User: I have an antibody Fv and the response regulator DivK from Lignipirellula cremea, and I want to learn what improves the one against the other.
Target, DivK: MPKILLIEDNESNRDLITRYLELFEYEVATATNGWEGLKRIQEEHAGIDLVLMDMNLPELDGWEVARRVKAEEATRGLPIIALTAHAMVGDRERALAAGCDDYATKPIDFPILFSKMESLQSKASI
Starting antibody, heavy chain then light chain: VH: EVKLEESGGGLVQPGGSMKLSCAASGFTISDDIMNWVRQSPEKGLEWVAEIRQSGDVPAIYYAESVKERFTILRDDSKSSVYLQMNSLRAEDTGIYYCSRLKAYRDGGTRYFKIVWGAGTTVTVSS VL: DIQMTQSPTSLSASVGETVTITCRTSENVYGLLTWYQQKQGKSPQVLVYNANKLADGVPSRFSGSGSGTQYSLKINSLQPEDFGTYYCQHILIYPLTFGGGTKLEIK

Co-folded model of the target and the binder:
Amino acid sequence: MPKILLIEDNESNRDLITRYLELFEYEVATATNGWEGLKRIQEEHAGIDLVLMDMNLPELDGWEVARRVKAEEATRGLPIIALTAHAMVGDRERALAAGCDDYATKPIDFPILFSKMESLQSKASI
Amino acid sequence: EVKLEESGGGLVQPGGSMKLSCAASGFTISDDIMNWVRQSPEKGLEWVAEIRQSGDVPAIYYAESVKERFTILRDDSKSSVYLQMNSLRAEDTGIYYCSRLKAYRDGGTRYFKIVWGAGTTVTVSS
Amino acid sequence: DIQMTQSPTSLSASVGETVTITCRTSENVYGLLTWYQQKQGKSPQVLVYNANKLADGVPSRFSGSGSGTQYSLKINSLQPEDFGTYYCQHILIYPLTFGGGTKLEIK
């Protein structure tokens, strides 16, 4: 059962995404801000298969979390999918430049998100 | 084929207790999400409780109207789910169904299948 | 809580007619909506999963559609066995609420 770290400060979005993933046989851990998310990645990365991260996080934002995760050899291989309000110009390009491996726009298209998650996981496992 | 059979219903006085059982046949239920749903003329169909797939500590959720009075339990070795009902009230009267929710894939599409039992009647009356 | 509003509450129709039952949700349920048929004295039986996937063994005259907050169940060419009560349910977030039902009666 793949384990996902969801970094999302909005409680309603966090509950919705967690429920949807768990219904389809993902295990979900959560963090509510960038510092908590970064700390969990640093301490638990070996048990995390993929990160879903809102880019607009309080305190330490998602762009900075992604950059720090990808700068460290121990964690840089951890796939990150950015959750963005894609209606804003350049958010996709900015997520990828920060080192995110893919992105998804809000409101989330879950079939597309699952396809992206599976693509990143199949590259990591054989 | 999955089949669910509820039992343990009957007549009980207000303030009393009752334990419902739901036996699954044809497979083990460890990968399944299990629910209790009740039906009454006044409230129609009402979700009561859910227990997630087995694991170290499966997540459990309750409707607010039954919280702290009802306990859902699973016993995967007996392919069974239980609903312990305490401090029963007249408004708990109804037909209680158990149901199984299981995730499936059809090509790239994710969906669920839901199986219901035949129901067991609980009557809370003086 | 997500409110589930079915309409109409009751409906009379003749064999051979086509009917549509609607379910409006107070919040987006992302297609995690199930349609049930209940005959008197029986448990609910699933007709449609995921808003539009027909359950095994259900006749093709049944179809589901919709997205977001608006969903429909269409029954083409009603048969005598189609009369009963129809319910929608979402399974997105707790509580997993049901619609109030639509009673479909023979005219």
Where does it sit?

Expert: Mostly against two target helices, one spanning L16 to F24 and the other F110 to E118, with the neighboring E25 to V28 and P107 to I108 completing the site. The surface mixes greasy residues (L16, L23, F24, F110, F114) with acids (E22, E25, E27, E118) and one prominent base, R19. Residues are numbered sequentially along each chain. Nothing here is measured: the structures are predicted, and each effect on binding is computed from how a structure prediction model scored the interface. The starting antibody is the first reference, and a swap is kept only if it is predicted to beat the reference.

User: Trial 1 is light-chain Y30F. What does Y30 do?

Expert: It sits in CDR-L1 and packs against target L16 and F110. The swap removes only the hydroxyl, yet it is expected to reduce affinity, so Y30 stays. F30 lies loosely by target P107 and I108, and heavy-chain F112 also loses its packing on target F24. A likely reason is that the ring alone doesn't hold this position without tyrosine's polar group, though no hydrogen bond from Y30 is seen.

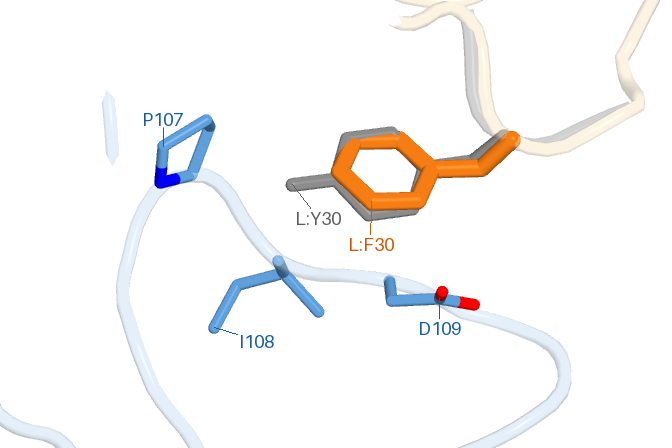
Light-chain Y30F, with the old side chain in gray, the new one in orange and target P107, I108 and D109 in blue; the old binder is laid onto the new pose. Dashes in these pictures mark polar contacts in a single prediction; the text follows the consensus of the predictions, so the two can differ.

User: Trial 2 is heavy-chain G55N, in CDR-H2. Does G55 touch the target?

Expert: Not steadily. The swap is expected to leave affinity about the same, and the reference stands. N55 finds no steady contact either; the one change is elsewhere, where light-chain Y30 now also packs on target Y20. A side chain that doesn't reach the target probably has little to offer.

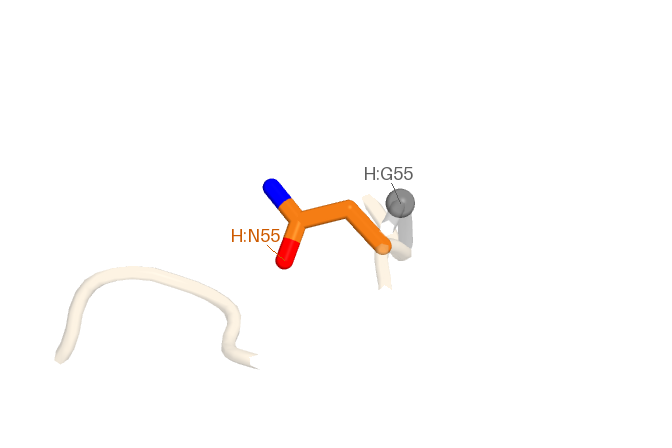
Heavy-chain G55N, with no target residue close enough to be drawn.

User: Trial 3 is heavy-chain L101F, in CDR-H3. What does L101 touch?

Expert: Nothing steadily, in this reference. Even so, the swap is expected to reduce affinity greatly, and L101 is retained. The model can't settle on a position for F101. The contacts don't explain the size of the loss; the bulkier ring may simply be hard to accommodate.

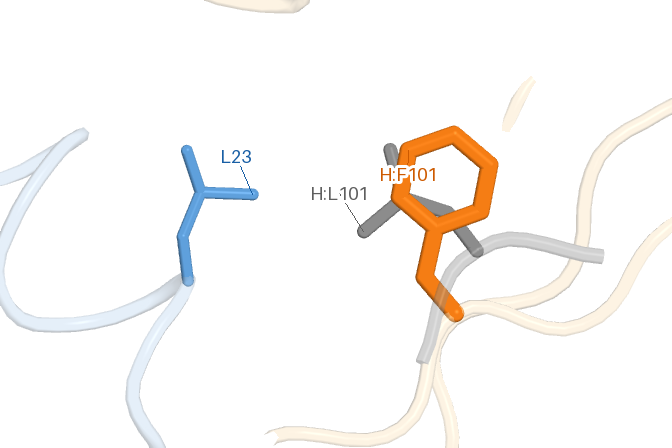
Heavy-chain L101F, with target L23 drawn.

User: Trial 4 is light-chain L96Y, in CDR-L3. And L96?

Expert: It only grazes target R19. Putting tyrosine there is expected to reduce affinity by a wide margin, so the swap is dropped. Y96 has no reliably predicted placement. Its extra size is a plausible cause, but the contacts don't settle the matter.

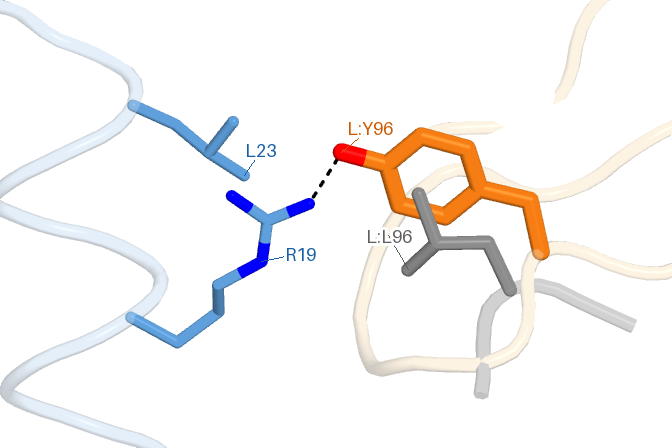
Light-chain L96Y, with target R19 and L23 drawn.

User: Trial 5 is heavy-chain D56G, in CDR-H2. What is D56 doing?

Expert: It makes no steady contact with the target, but it carries a negative charge on a loop that faces an acidic stretch. Removing it is expected to enhance affinity greatly, and D56G joins the reference. G56 itself just brushes target E27. Around it, heavy-chain S54 hydrogen-bonds to target E22, the backbone of G55 does the same, and K102 forms a salt bridge with target E25. Heavy-chain F112 gives up its packing on target L23 and F24. The likely reason is relief of repulsion between D56 and the target's glutamates.

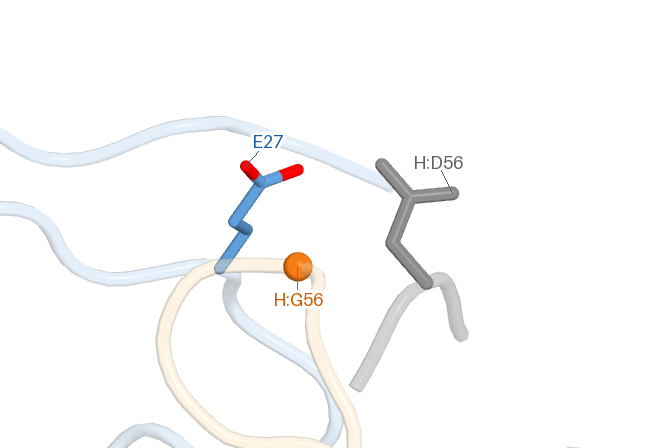
Heavy-chain D56G, with target E27 drawn and the old binder laid onto the new pose.

User: Trial 6 tests light-chain Y30F again, now on the new reference. Has Y30's role changed?

Expert: It has grown: Y30 now packs on target L16, Y20, P107 and F110. The swap is expected to reduce affinity, this time greatly, and it is again left out. F30 shifts to target P107 and D109. Heavy-chain K102 loses its salt bridge with target E25, and light-chain I91 and L92 lose packing on target L23 and L16. As before, the missing hydroxyl is the only chemical difference, so tyrosine's polar end probably matters here.

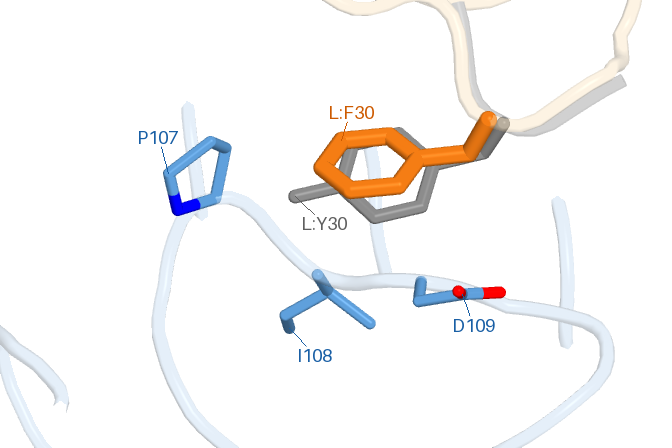
Light-chain Y30F on the new reference, with target P107, I108 and D109 drawn and the old binder laid onto the new pose.

User: Trial 7 is heavy-chain R110G, in CDR-H3. What would be removed?

Expert: A lot: R110 packs on target F24, Y26 and F114, hydrogen-bonds to Y26 and forms a salt bridge with E118. The swap is expected to reduce affinity severely, and R110 remains. G110 merely grazes target F24. Heavy-chain R105 gains packing on F24 and a side-chain hydrogen bond to its backbone, and A103 trades packing on target E25 for L23, while G55's backbone bond to E22 disappears. Glycine has neither the charge nor the length to replace arginine, which probably accounts for the loss.

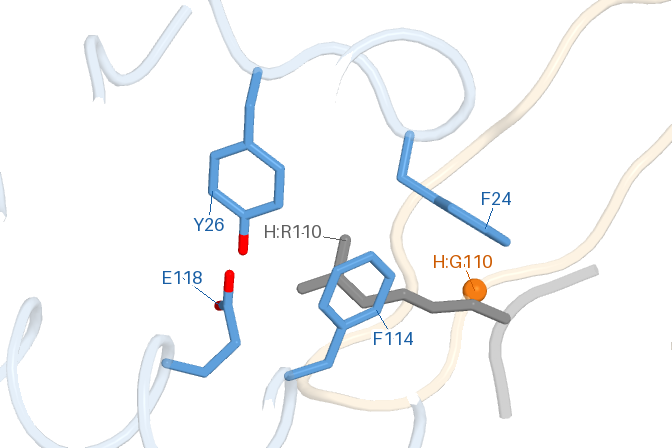
Heavy-chain R110G, with target F24, Y26, F114 and E118 drawn.

User: Trial 8 is heavy-chain D32S, in CDR-H1. Is D32 another acid without a contact?

Expert: Yes, it has no steady contact with the target. This swap is expected to reduce affinity, and D32 stays. S32 touches nothing steadily either. Nearby, heavy-chain I33 loses packing on target L23, and S54 and G55 lose their hydrogen bonds to E22; heavy-chain F112 gains packing on L23 and F24, and light-chain L92 on Y20. Position 32's own contacts don't explain the result, but the lost bonds to E22 may contribute.

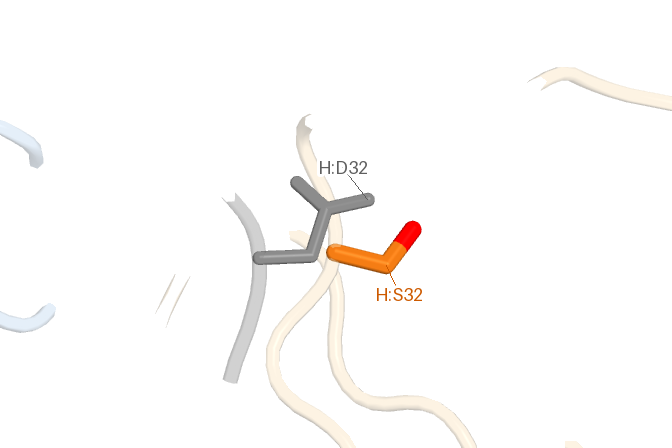
Heavy-chain D32S, with no target residue close enough to be drawn.

User: Trial 9 is heavy-chain R52I, in CDR-H2. What does R52 hold?

Expert: A salt bridge with target E22, although its positive charge also lies close to target R19. The swap is expected to reduce affinity greatly, so the reference keeps R52. I52 has no dependable predicted position. Isoleucine is uncharged and can't pair with E22, which seems to outweigh any relief from the like charge of R19.

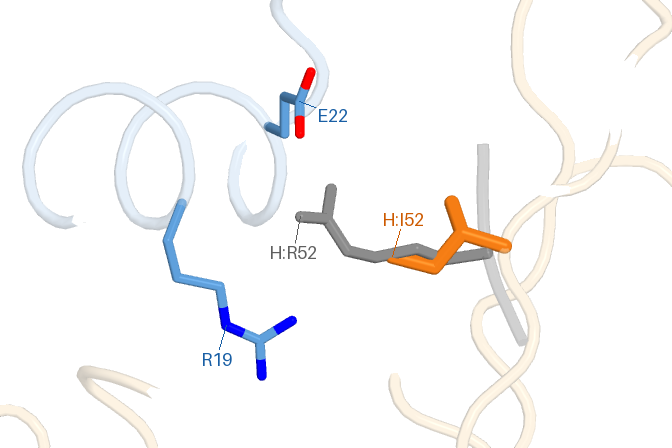
Heavy-chain R52I, with target R19 and E22 drawn and the variant laid onto the earlier design's pose.

User: Trial 10 is heavy-chain L101K. What does L101 touch in this reference?

Expert: It lightly meets target R19 and L23. Lysine is expected to reduce affinity by a large amount, and L101 is kept. The model gives K101 no clear placement. A positive charge near R19 and greasy L23 is probably unwelcome.

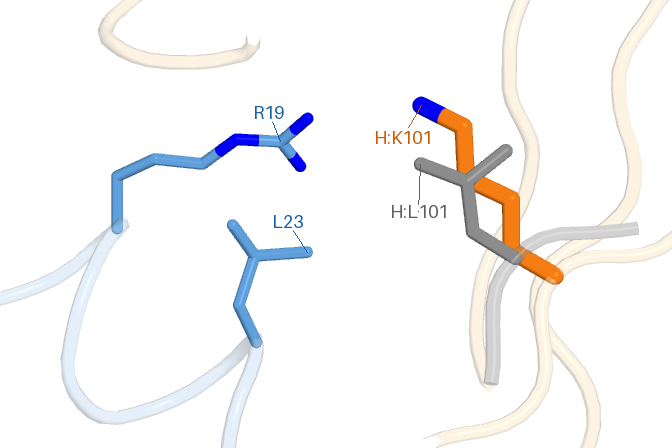
Heavy-chain L101K, with target R19 and L23 drawn and the variant laid onto the earlier design's pose.

User: Trial 11 is light-chain Y30M. Could a flexible greasy chain replace Y30's packing on L16, Y20, P107 and F110?

Expert: Apparently not: the swap is expected to reduce affinity greatly, and it isn't adopted. M30 has only slight contact with target Y20 and I108. Heavy-chain L101 and light-chain L92 gain packing on target L23 and Y20, but G55's backbone bond to E22 is lost. Methionine lacks both the ring and the hydroxyl, a likely reason for the poor replacement.

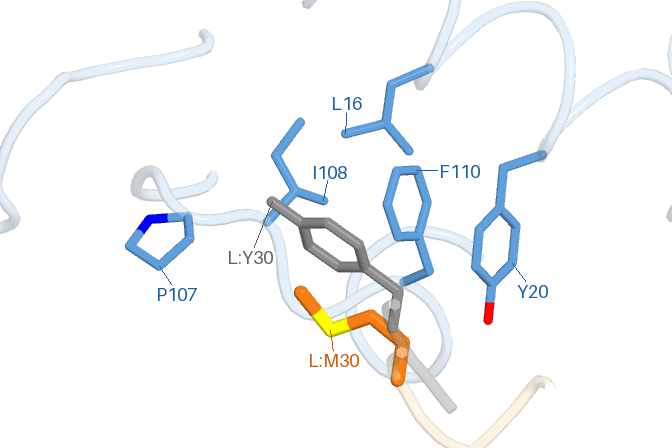
Light-chain Y30M, with target L16, Y20, P107, I108 and F110 drawn.

User: Trial 12 is heavy-chain Y111L, in CDR-H3. How involved is Y111?

Expert: It has only a light touch on target F24. Still, the swap is expected to reduce affinity greatly, and Y111 stays. L111 touches F24 just as lightly, so its own contacts don't explain the drop. Packing is lost around it: heavy-chain A103 on target E25, R110 on Y26, and light-chain Y30 on L16.

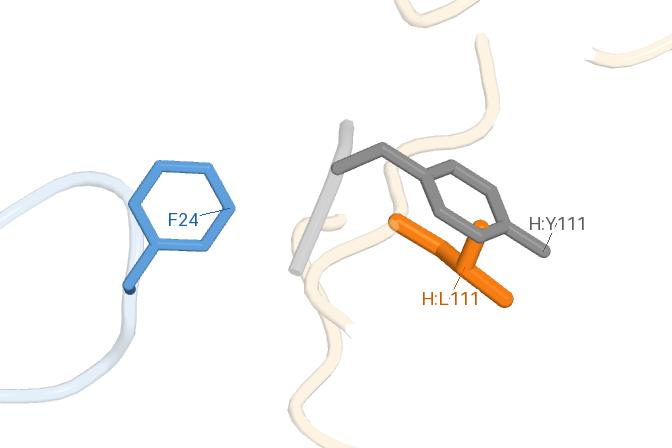
Heavy-chain Y111L, with target F24 drawn.

User: Trial 13 is heavy-chain R110N. Could a polar side chain cover for R110's packing, its bond to Y26 and its salt bridge with E118?

Expert: Only in part, and the swap is expected to reduce affinity greatly; R110 stays. N110 hydrogen-bonds to target Y20 and packs on F24. Heavy-chain R105 gains packing on F114 and a side-chain hydrogen bond to the backbone of P111, and A103 again moves from E25 to L23. G55's backbone bond to E22 and light-chain Y30's packing on Y20 are lost. Asparagine is shorter and uncharged, so it can't restore the salt bridge, the likely weakness.

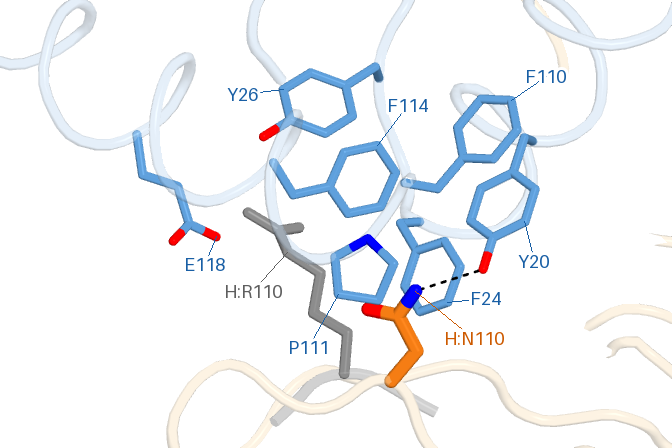
Heavy-chain R110N, with target Y20, F24, Y26, F110, P111, F114 and E118 drawn.

User: Trial 14 is heavy-chain R105L, in CDR-H3. What does R105 contribute?

Expert: A salt bridge with target E118. Leucine is expected to reduce affinity, and R105 is retained. L105 reaches nothing steadily, although heavy-chain L101 gains packing on target L23 and F112 on F24. Losing the charge that pairs with E118 is the probable cause.

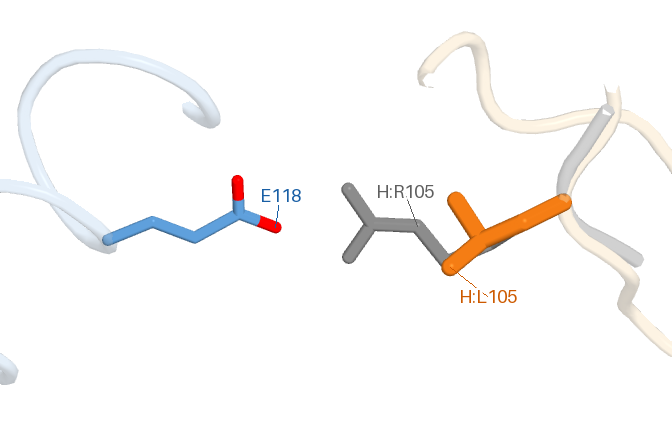
Heavy-chain R105L, with target E118 drawn.

User: Trial 15 is heavy-chain F112I, in CDR-H3. What is F112 doing now?

Expert: Little more than brushing target F24. The swap is expected to enhance affinity, and F112I is carried forward alongside D56G. I112 packs on both target L23 and F24, while light-chain I91 loses its packing on L23. A smaller, branched greasy side chain may suit this patch better than the large ring.

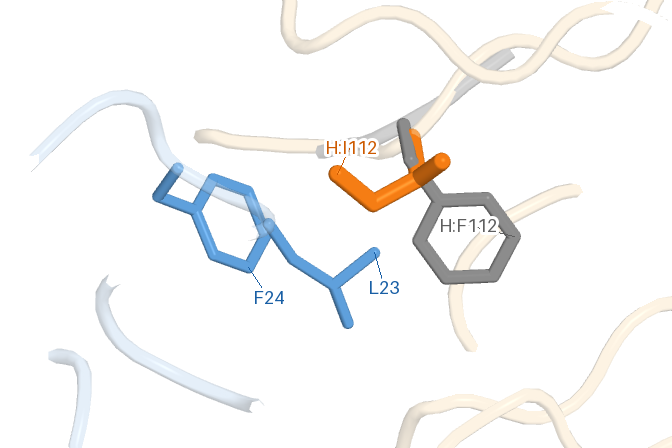
Heavy-chain F112I, with target L23 and F24 drawn.

User: So which design is the overall best?

Expert: The one from trial 15, carrying heavy-chain D56G and F112I. It is expected to have far higher affinity than the starting antibody, though whether it really binds is unknown.
Final antibody, heavy chain then light chain: VH: EVKLEESGGGLVQPGGSMKLSCAASGFTISDDIMNWVRQSPEKGLEWVAEIRQSGGVPAIYYAESVKERFTILRDDSKSSVYLQMNSLRAEDTGIYYCSRLKAYRDGGTRYIKIVWGAGTTVTVSS VL: DIQMTQSPTSLSASVGETVTITCRTSENVYGLLTWYQQKQGKSPQVLVYNANKLADGVPSRFSGSGSGTQYSLKINSLQPEDFGTYYCQHILIYPLTFGGGTKLEIK

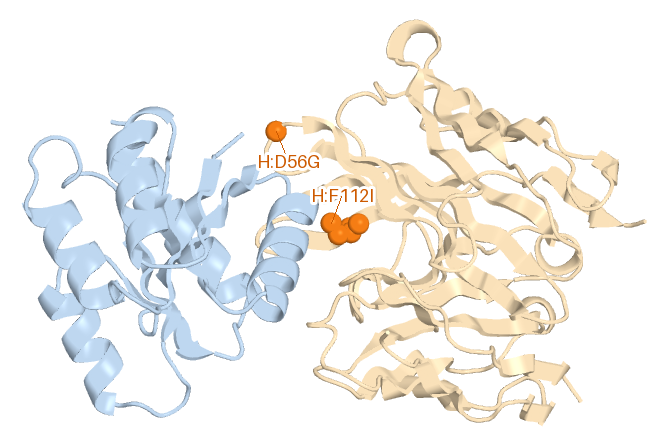
The whole final complex, target in pale blue and binder in pale orange, with the side chains that differ from the start as orange spheres.

User: What does this target want from a binder?

Expert: The predictions favor positive charge opposite its acids. Heavy-chain R52 pairs with target E22, and R105 and R110 with E118; every swap tried at these positions removes the charge and is predicted to be worse. R110 also needs its reach, since neither glycine nor asparagine replaces it. Heavy-chain K102 pairs with E25, and E50 answers the target's own base, R19, but neither was varied.

Light-chain Y30 appears to need a full tyrosine, because both phenylalanine and methionine are predicted to fall short. At heavy-chain 112, a compact greasy side chain against L23 and F24 is favored over phenylalanine.

Avoid a negative charge at heavy-chain 56, near the glutamates. That isn't a rule against every acid, as D32 is better kept than changed to serine. Avoid phenylalanine or lysine at heavy-chain 101, tyrosine at light-chain 96 and leucine at heavy-chain 111, even though the original residues there touch the target lightly at most. A weak contact doesn't make a position free to change.